Q: The target is a CBS domain-containing protein from Calditrichota, possibly just one domain of it.

Target sequence: MDSEKLRAPIHSLNPPTPICVNQEEKLKEVIKTMKDHHIGCVCVVDGQNKLQGIFSERDVLTRVVNKKLDTENTPVKEVMTPDPEYLFYDDEIAFALNRMHVGGFRHIPLLDLEGKPRGIISIKDIISYLIKHLKQTN

Starting nanobody, numbered sequentially along the chain: QVQLQESGGGLVQPGGSLRLSCAASGFTSSIKRMRWYRQAPGEEREFVAFIYSDDGTINYADSVKGRFTISRDNGKNTLYLQMNSLKPEDTAVYFCVAFMSPSDRSWGQGTQVTVSS

Predicted starting complex, target first:
């Protein structure tokens, strides 16, 4: 197993563009967006498109379910994960994997130098990359 | 609230060395990550090296591995970039940046490094 593949930069994963929602957007609409796009995590941004948090299926389970919230009037910023872990496209894949493992989270937003989310990676993306490159080294 | 002052740039011959400094002031306890970038004329800013405050993880761009060393003093107020075996391709303005949160960062003004005969 050639561990040098994990030292590749994150852009080698071809990370998808994240779905972003404004932090004032109502929770009912944010959850609908996640369902309609079949995604487990959205980036939560301010009016300048700067990352403020993430909202994930884990947040739905831990902060929304059975809380009797008024989802039509509750902005997502009240239930999101604030101050999330973040990385850049030029960070190593190994560093991303280590951060996910240590922090127990499955998604990391990728920021540009202004703090705007340009990508998102998941453990699934890293696993898919590794499987692909195992076949290349055979 | 964090201010960065860079120094140590200059003119050097190929194969020479320079040591860049980036002095941080203000609320420096909030700094999570510090990075060096560089920008040659007509090009986009390019990653050079980082140090991650949480665990001290260090990484370099492939183009500088083995030649450049990033470090900081124990007081955490100054970031250094030791540049050895300099090449004409290393000619650029070098910037440091401090990241406090996903949406909060401070850039230095940049220091010119010129490598030529």
């Amino acid at each position: 197993m050639d561990s040098e593949k994990l030292r590749a930069p994150i852009h080698s994963l071809n990370p998808p563009t994240p779905i972003c929602v404004n932090q004032e957007e109502k929770l009912k609409e944010v959850i609908k967006t996640m369902k309609d796009h079949h995604i487990g995590c959205v980036c939560v941004v301010d009016g300048q498109n700067k990352l403020q948090g993430i909202f994930s299926e884990r947040d739905v389970l831990t902060r929304v379910v059975n809380k009797k919230l008024d989802t039509e009037n509750t902005p997502v910023k009240e239930v999101m994960t604030p101050d999330p872990e973040y990385l850049f496209y030029d960070d190593e894949i190994a560093f991303a994997l280590n951060r996910m493992h240590v922090g127990g989270f499955r998604h990391i937003p990728l920021l540009d130098l202004e703090g705007k989310p340009r990508g998102i990676i998941s453990i699934k993306d890293i696993i898919s990359y590794l499987i692909k490159h195992l076949k290349q080294t055979n | 609230q964090v201010q960065l002052q860079e120094s140590g740039g200059g003119l050097v011959q190929p194969g020479g060395s320079l040591r860049l400094s980036c002095a941080a002031s203000g609320f420096t306890s909030s700094i999570k990550r510090m990075r060096w970038y560089r920008q040659a004329p007509g090009e986009e800013r390019e990653f050079v090296a980082f140090i991650y405050s949480d665990d001290g993880t260090i990484n370099y761009a492939d183009s500088v591995k083995g030649r450049f060393t990033i470090s900081r003093d124990n007081g955490k107020n100054t970031l250094y970039l030791q540049m050895n075996s300099l090449k004409p391709e290393d000619t650029a303005v070098y910037f440091c940046v401090a990241f406090m949160s996903p949406s909060d960062r401070s850039w230095g003004q940049g220091t010119q490094v010129t490598v030529s005969s």

All structures and effects discussed here are computational predictions, assessed at the binding interface, and none is measured.

What does R33K in the binder's CDR1 do?

A: The predicted effect is neutral, so the starting design stays as the baseline. R33 forms a salt bridge with target E85 and a hydrogen bond to the backbone of target Y86. Lysine keeps the salt bridge and rests against Y86 without that bond. Preserving the positive charge may be what matters.

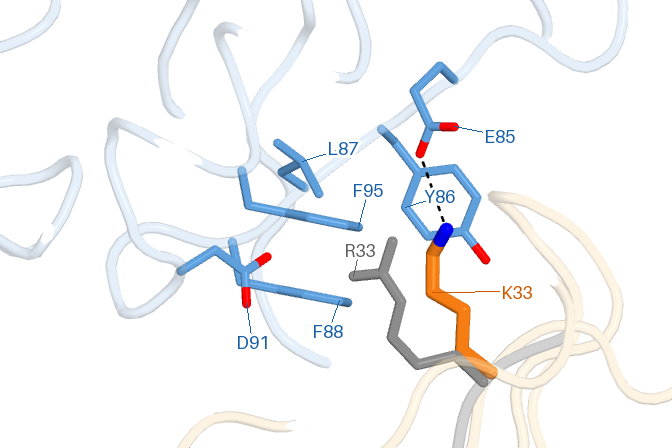
R33K near target E85, Y86 and F88, with the old side chain gray, the new one orange and target residues blue. The close-ups each come from a single predicted structure, whose polar contacts are dashed; the description keeps to bonds found in a majority of the models.

Q: What about F99N, in CDR3?

A: The modelled interaction gets much weaker. The binder's F99 lies against target F88, pairing one aromatic ring with another. With a small, polar asparagine there, the complex cannot be predicted reliably, which suggests that this hydrophobic contact helps anchor the nanobody.

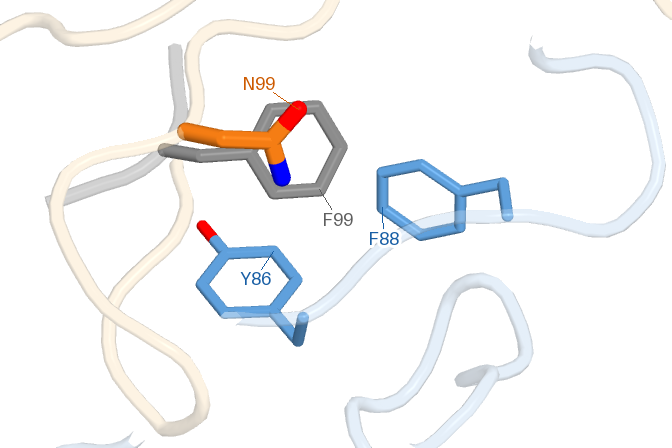
F99N with target Y86 and F88.

Q: How does R35L, in CDR1, fare?

A: Its predicted effect is strongly negative. The binder's R35 packs against target F88 while its charged tip forms salt bridges with target D90 and D91. Leucine offers nothing to those acidic residues, a plausible reason why no dependable binding arrangement emerges for this variant.

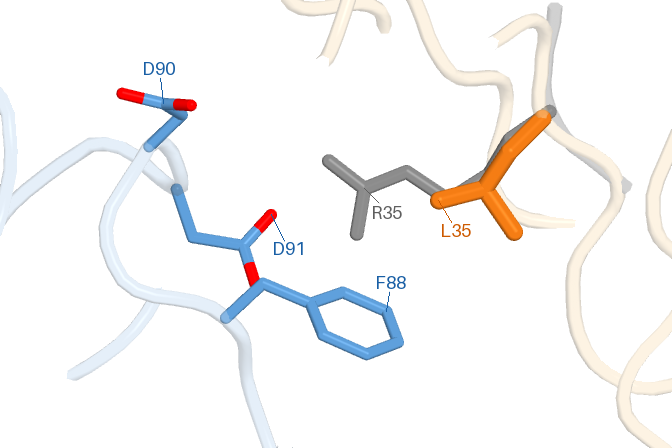
R35L with target F88, D90 and D91.

Q: What happens with S103L, in CDR3?

A: The modelled interaction weakens. The binder's serine only grazes target K50, L51 and Q52, whereas leucine presses against K50 and Q52. These neighbors have charged or polar tips and may be poor company for a hydrophobic side chain, though the contacts alone don't establish the cause.

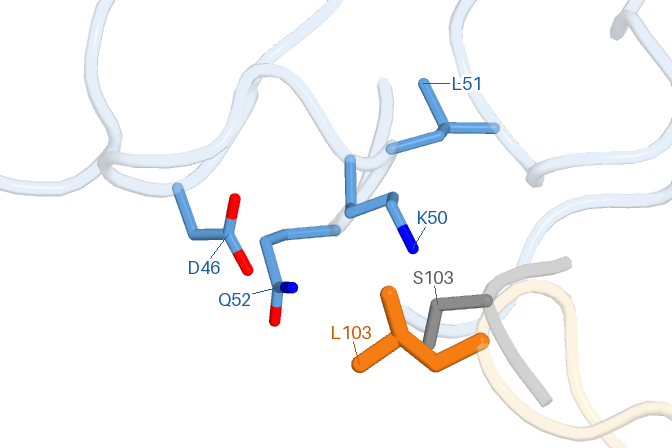
S103L with target K50, L51 and Q52.

Q: And F99Y in the binder?

A: The predicted effect is negative. Tyrosine keeps the packing on target F88 and also reaches target Y86. Meanwhile, the binder's R105 gains a hydrogen bond to the backbone of target D112 and packing on target L113. These added contacts don't explain the decline, but the site may accommodate a polar hydroxyl poorly.

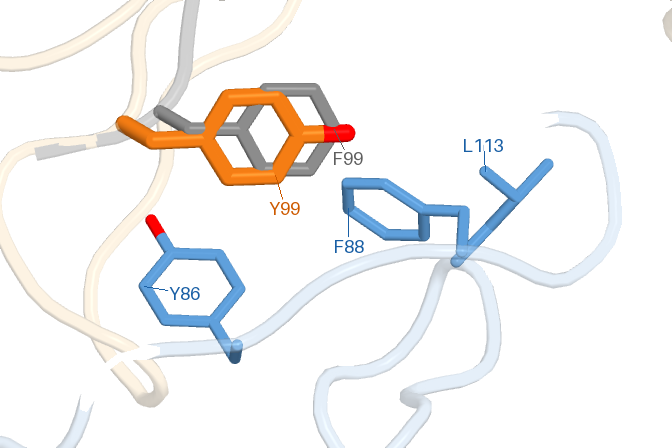
F99Y with target Y86, F88 and L113.

Q: What does F99V do at the same position?

A: It makes the modelled interaction much weaker, and the nanobody can no longer be placed with confidence. Valine is hydrophobic, but short and branched, and probably cannot cover target F88 as phenylalanine does. Size and shape seem to count here along with nonpolar character.

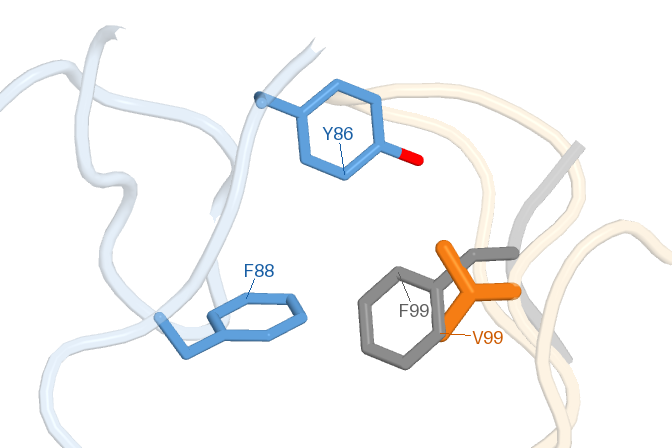
F99V with target Y86 and F88.

Q: How does F50M, in CDR2, turn out?

A: The modelled interaction gets stronger, and this variant becomes the baseline. Both the old phenylalanine and the new methionine pack against F95, on a target helix. The partner is unchanged, so the reason is uncertain. A flexible methionine may settle beside that ring more easily than a rigid aromatic side chain does.

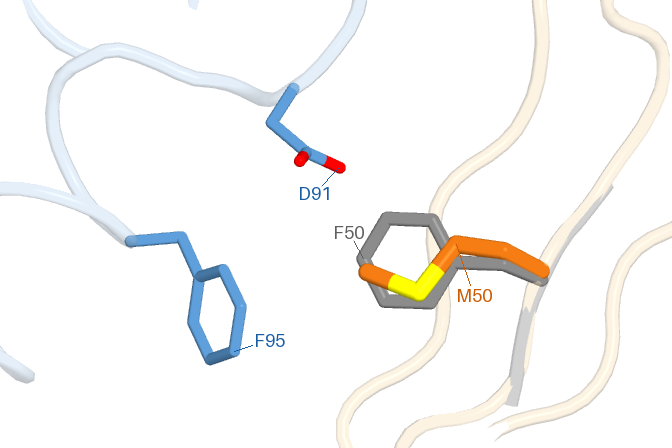
F50M with target D91 and F95.

Q: With M50 in place, what does Y52V in CDR2 do?

A: The modelled interaction stays about the same, and the mutation is not kept. The binder's Y52 hydrogen-bonds to target E85 and R99 and lies against target F95 and R99. Valine retains only the F95 contact, and the binder's R33 now sits near the similarly charged target R99. The tyrosine's hydrogen bonds therefore appear dispensable in this setting.

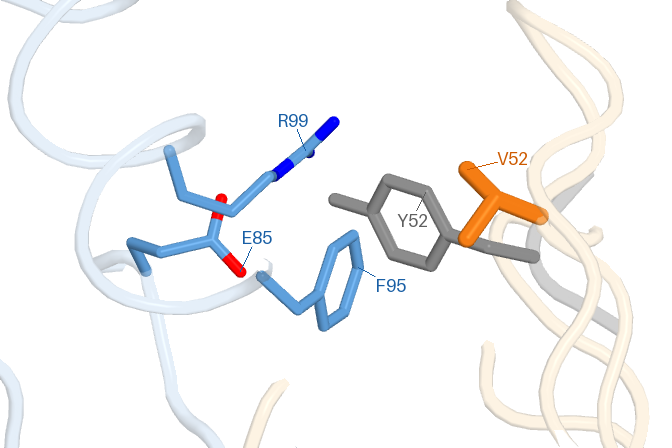
Y52V with target E85, F95 and R99.

Q: What does R35L do on this baseline?

A: The predicted effect is negative. Leucine still touches target F88, but the salt bridges to target D90 and D91 disappear. The binder's Y52 loses its hydrogen bonds to target E85 and R99, its N59 leaves target E92, and its R33 approaches the positive target R99. New packing of binder M50 on target F88 and binder Y52 on target L87 apparently cannot replace the lost polar interactions.

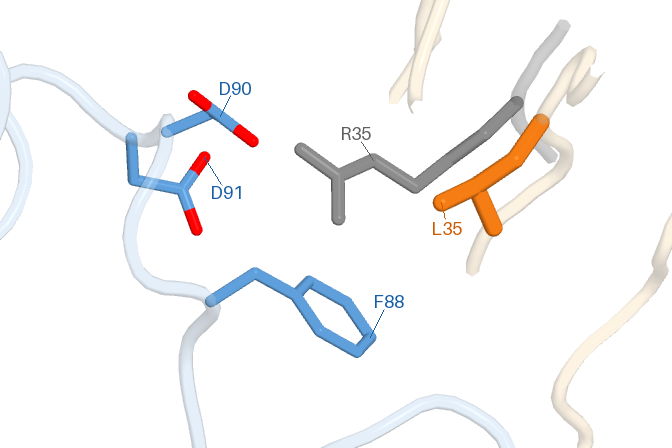
R35L with target F88, D90 and D91.

Q: What about N59G, in CDR2?

A: There is little predicted change, so the baseline stands. The binder's asparagine hydrogen-bonds to the backbone of target D90 and rests on target E92, while glycine makes no consistent contact. Binder Y52 trades target E85 and R99 for a hydrogen bond to target D91, and binder R33 again lies near target R99. The asparagine's contacts seem either minor or offset by this rearrangement.

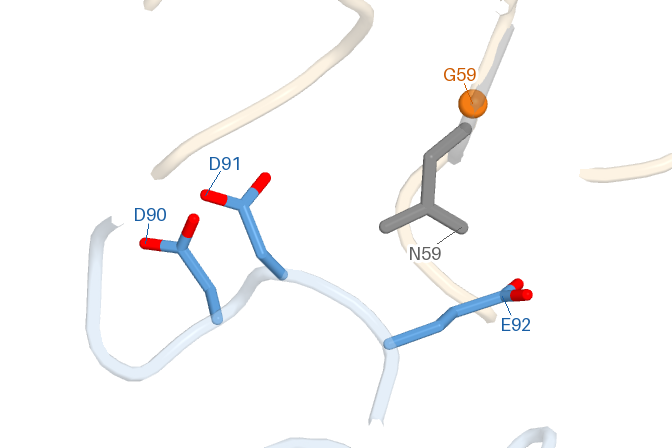
N59G with target D90, D91 and E92.

Q: What is the effect of R33E in the binder?

A: The modelled interaction becomes far weaker. Glutamate loses the salt bridge to target E85 and the hydrogen bond to the target Y86 backbone, and only brushes Y86 and F88. Binder R35 also lets go of target D90, and binder Y52 of target E85 and F95, although binder N59 now touches F95. A negative charge facing this acidic surface probably unsettles the neighboring contacts too.

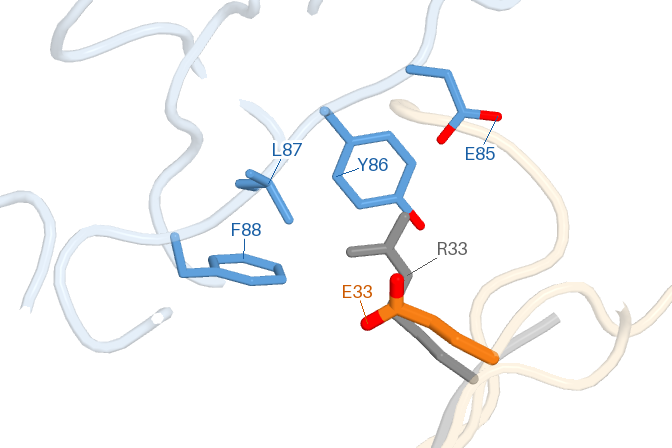
R33E with target E85, Y86 and F88.

Q: And R33K, now that the binder carries M50?

A: Here the predicted effect is positive, and K33 joins M50 in the baseline. Like arginine, lysine pairs with target E85, hydrogen-bonds to the target Y86 backbone and packs on Y86. The differences lie nearby: binder Y52 leaves target E85 and R99 to bond with and pack against target D91, while binder D54 ends up near the like-charged E85. The slimmer lysine may let its neighbors fit better, though the contacts don't prove it. This mutation was neutral alongside F50, so its value appears to depend on context.

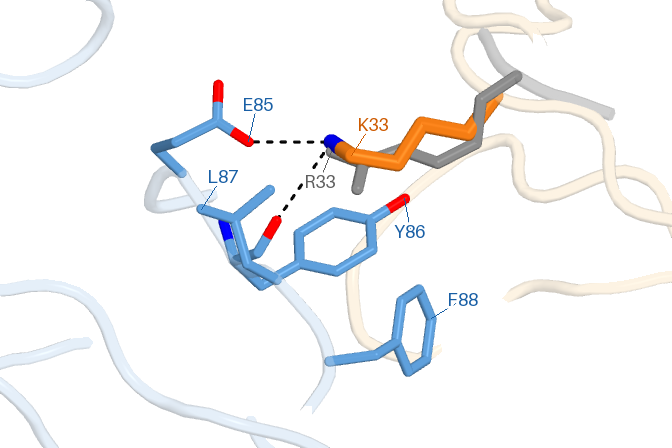
R33K with target E85, Y86, L87 and F88.

Q: What does T28I, in CDR1, do?

A: The predicted effect is neutral, and the binder keeps T28. Neither threonine nor isoleucine makes lasting contact with the target, so the extra hydrophobic surface presumably has nothing to pack against.

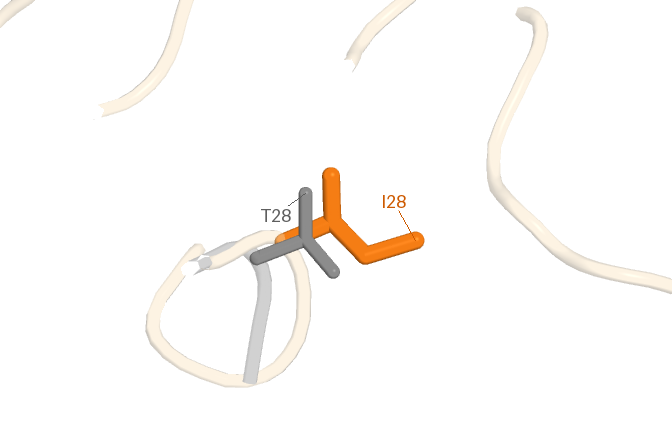
T28I, with no target residue close enough to be drawn.

Q: How does R105K, in CDR3, fare?

A: The modelled interaction gets much weaker. Lysine preserves arginine's hydrogen bond to the backbone of target L113 and even packs against that residue. However, the binder's P102 loses its contacts with target D83 and P84. Arginine may help hold CDR3 in a shape that seats the proline, a role that positive charge alone would not fill.

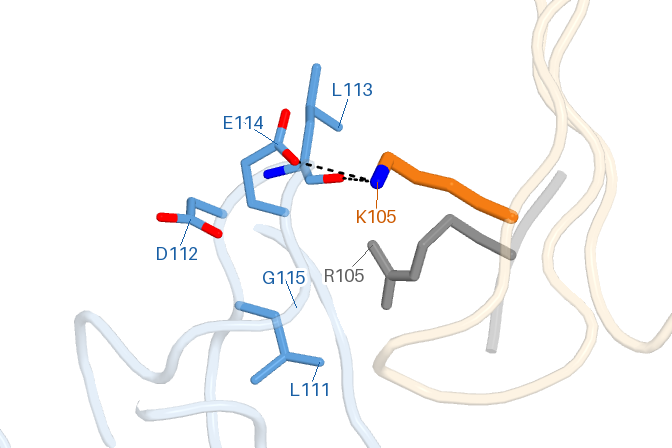
R105K with target D112, L113 and E114.

Q: What happens with S53F, in CDR2?

A: The modelled interaction strengthens, and F53 is carried forward with K33 and M50. Neither serine nor phenylalanine touches the target consistently, so direct contacts don't explain the gain. The ring might influence the shape of CDR2, whose Y52 and D54 do meet the target, but that is conjecture.

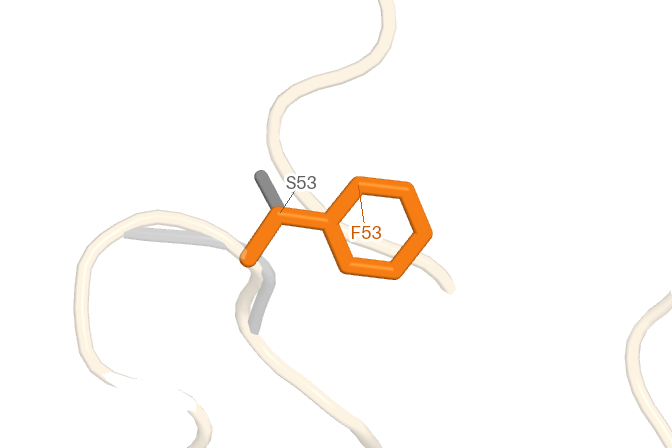
S53F, with no target residue near enough to be shown.

Q: What about F99H in the binder?

A: The predicted effect is strongly negative. Histidine still lies against target F88, and binder D55 gains a salt bridge with target R99, so the contacts alone don't account for the loss. Histidine's smaller, more polar ring is probably a poorer partner for F88. That fits with asparagine, valine and tyrosine also falling short of phenylalanine.

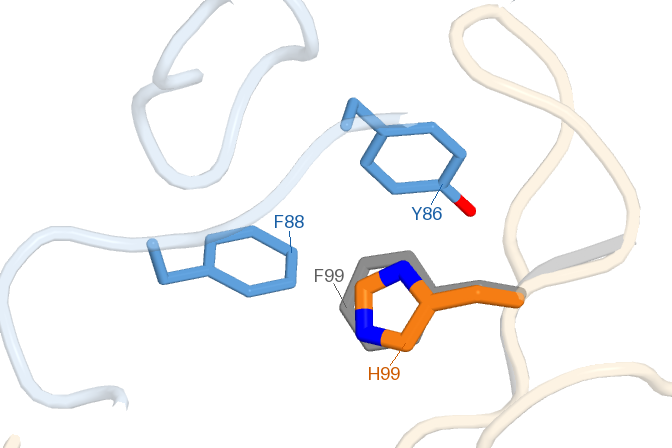
F99H with target Y86 and F88.

Q: And R35Y in the binder?

A: The modelled interaction weakens sharply. Tyrosine packs on target F88 and hydrogen-bonds to target D91, but cannot reproduce arginine's salt bridges with D90 and D91. Binder K33 also loses its salt bridge to target E85, and binder Y52 its packing on D91. Binder D54 moves away from E85, and binder S101 and R105 gain contacts with target Y86, D112 and L113, without making up the deficit. As with leucine, the missing charge is a likely cause.

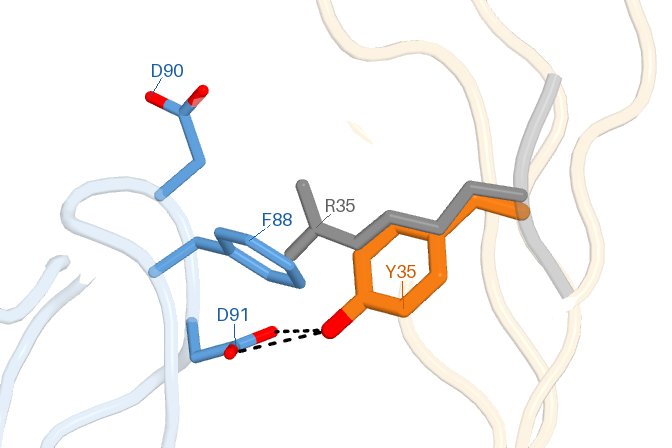
R35Y with target F88, D90 and D91.

Q: Which design is best overall?

A: The variant combining R33K, F50M and S53F. Its modelled interaction is much stronger than that of the starting design, and its interface is predicted with confidence, though whether it really binds is unknown.

Its sequence is: QVQLQESGGGLVQPGGSLRLSCAASGFTSSIKKMRWYRQAPGEEREFVAMIYFDDGTINYADSVKGRFTISRDNGKNTLYLQMNSLKPEDTAVYFCVAFMSPSDRSWGQGTQVTVSS

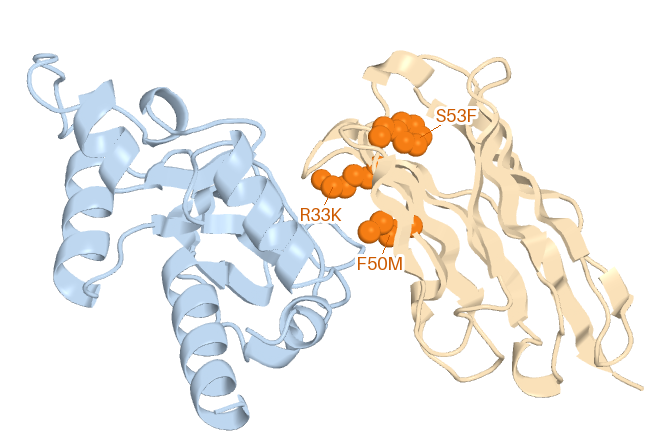
The final complex, with the target pale blue, the binder pale orange and the side chains that differ from the start as orange spheres.

Q: What does this target want from a binder?

A: The predictions favor positive charges facing its acidic residues, with well-fitted hydrophobic packing beside them. Binder position 35 does best with arginine, which reaches target D90 and D91 while lying against target F88. Position 33 needs a positive side chain for target E85, with lysine preferred once M50 is present. Position 99 favors phenylalanine against F88. Arginine at 105 bonds to the target L113 backbone and may support binder P102 against target L51, D83, P84 and Y86. The binder's framework residues Y37, R45 and W107 also gather around L113, though their importance is untested.

In CDR2, the predictions favor methionine at 50 and phenylalanine at 53, even though neither has a consistent target contact in the final model. Binder Y52 and T57 cover target F95, and binder D54 pairs with target R99. Positions 28, 52 and 59 each tolerate the substitution tried.

The changes to avoid in the binder are a negative charge at 33, an uncharged residue at 35, a smaller or more polar side chain at 99, leucine at 103 and lysine at 105. Extra contacts are not enough by themselves, since several variants gain them and still have a weaker modelled interaction.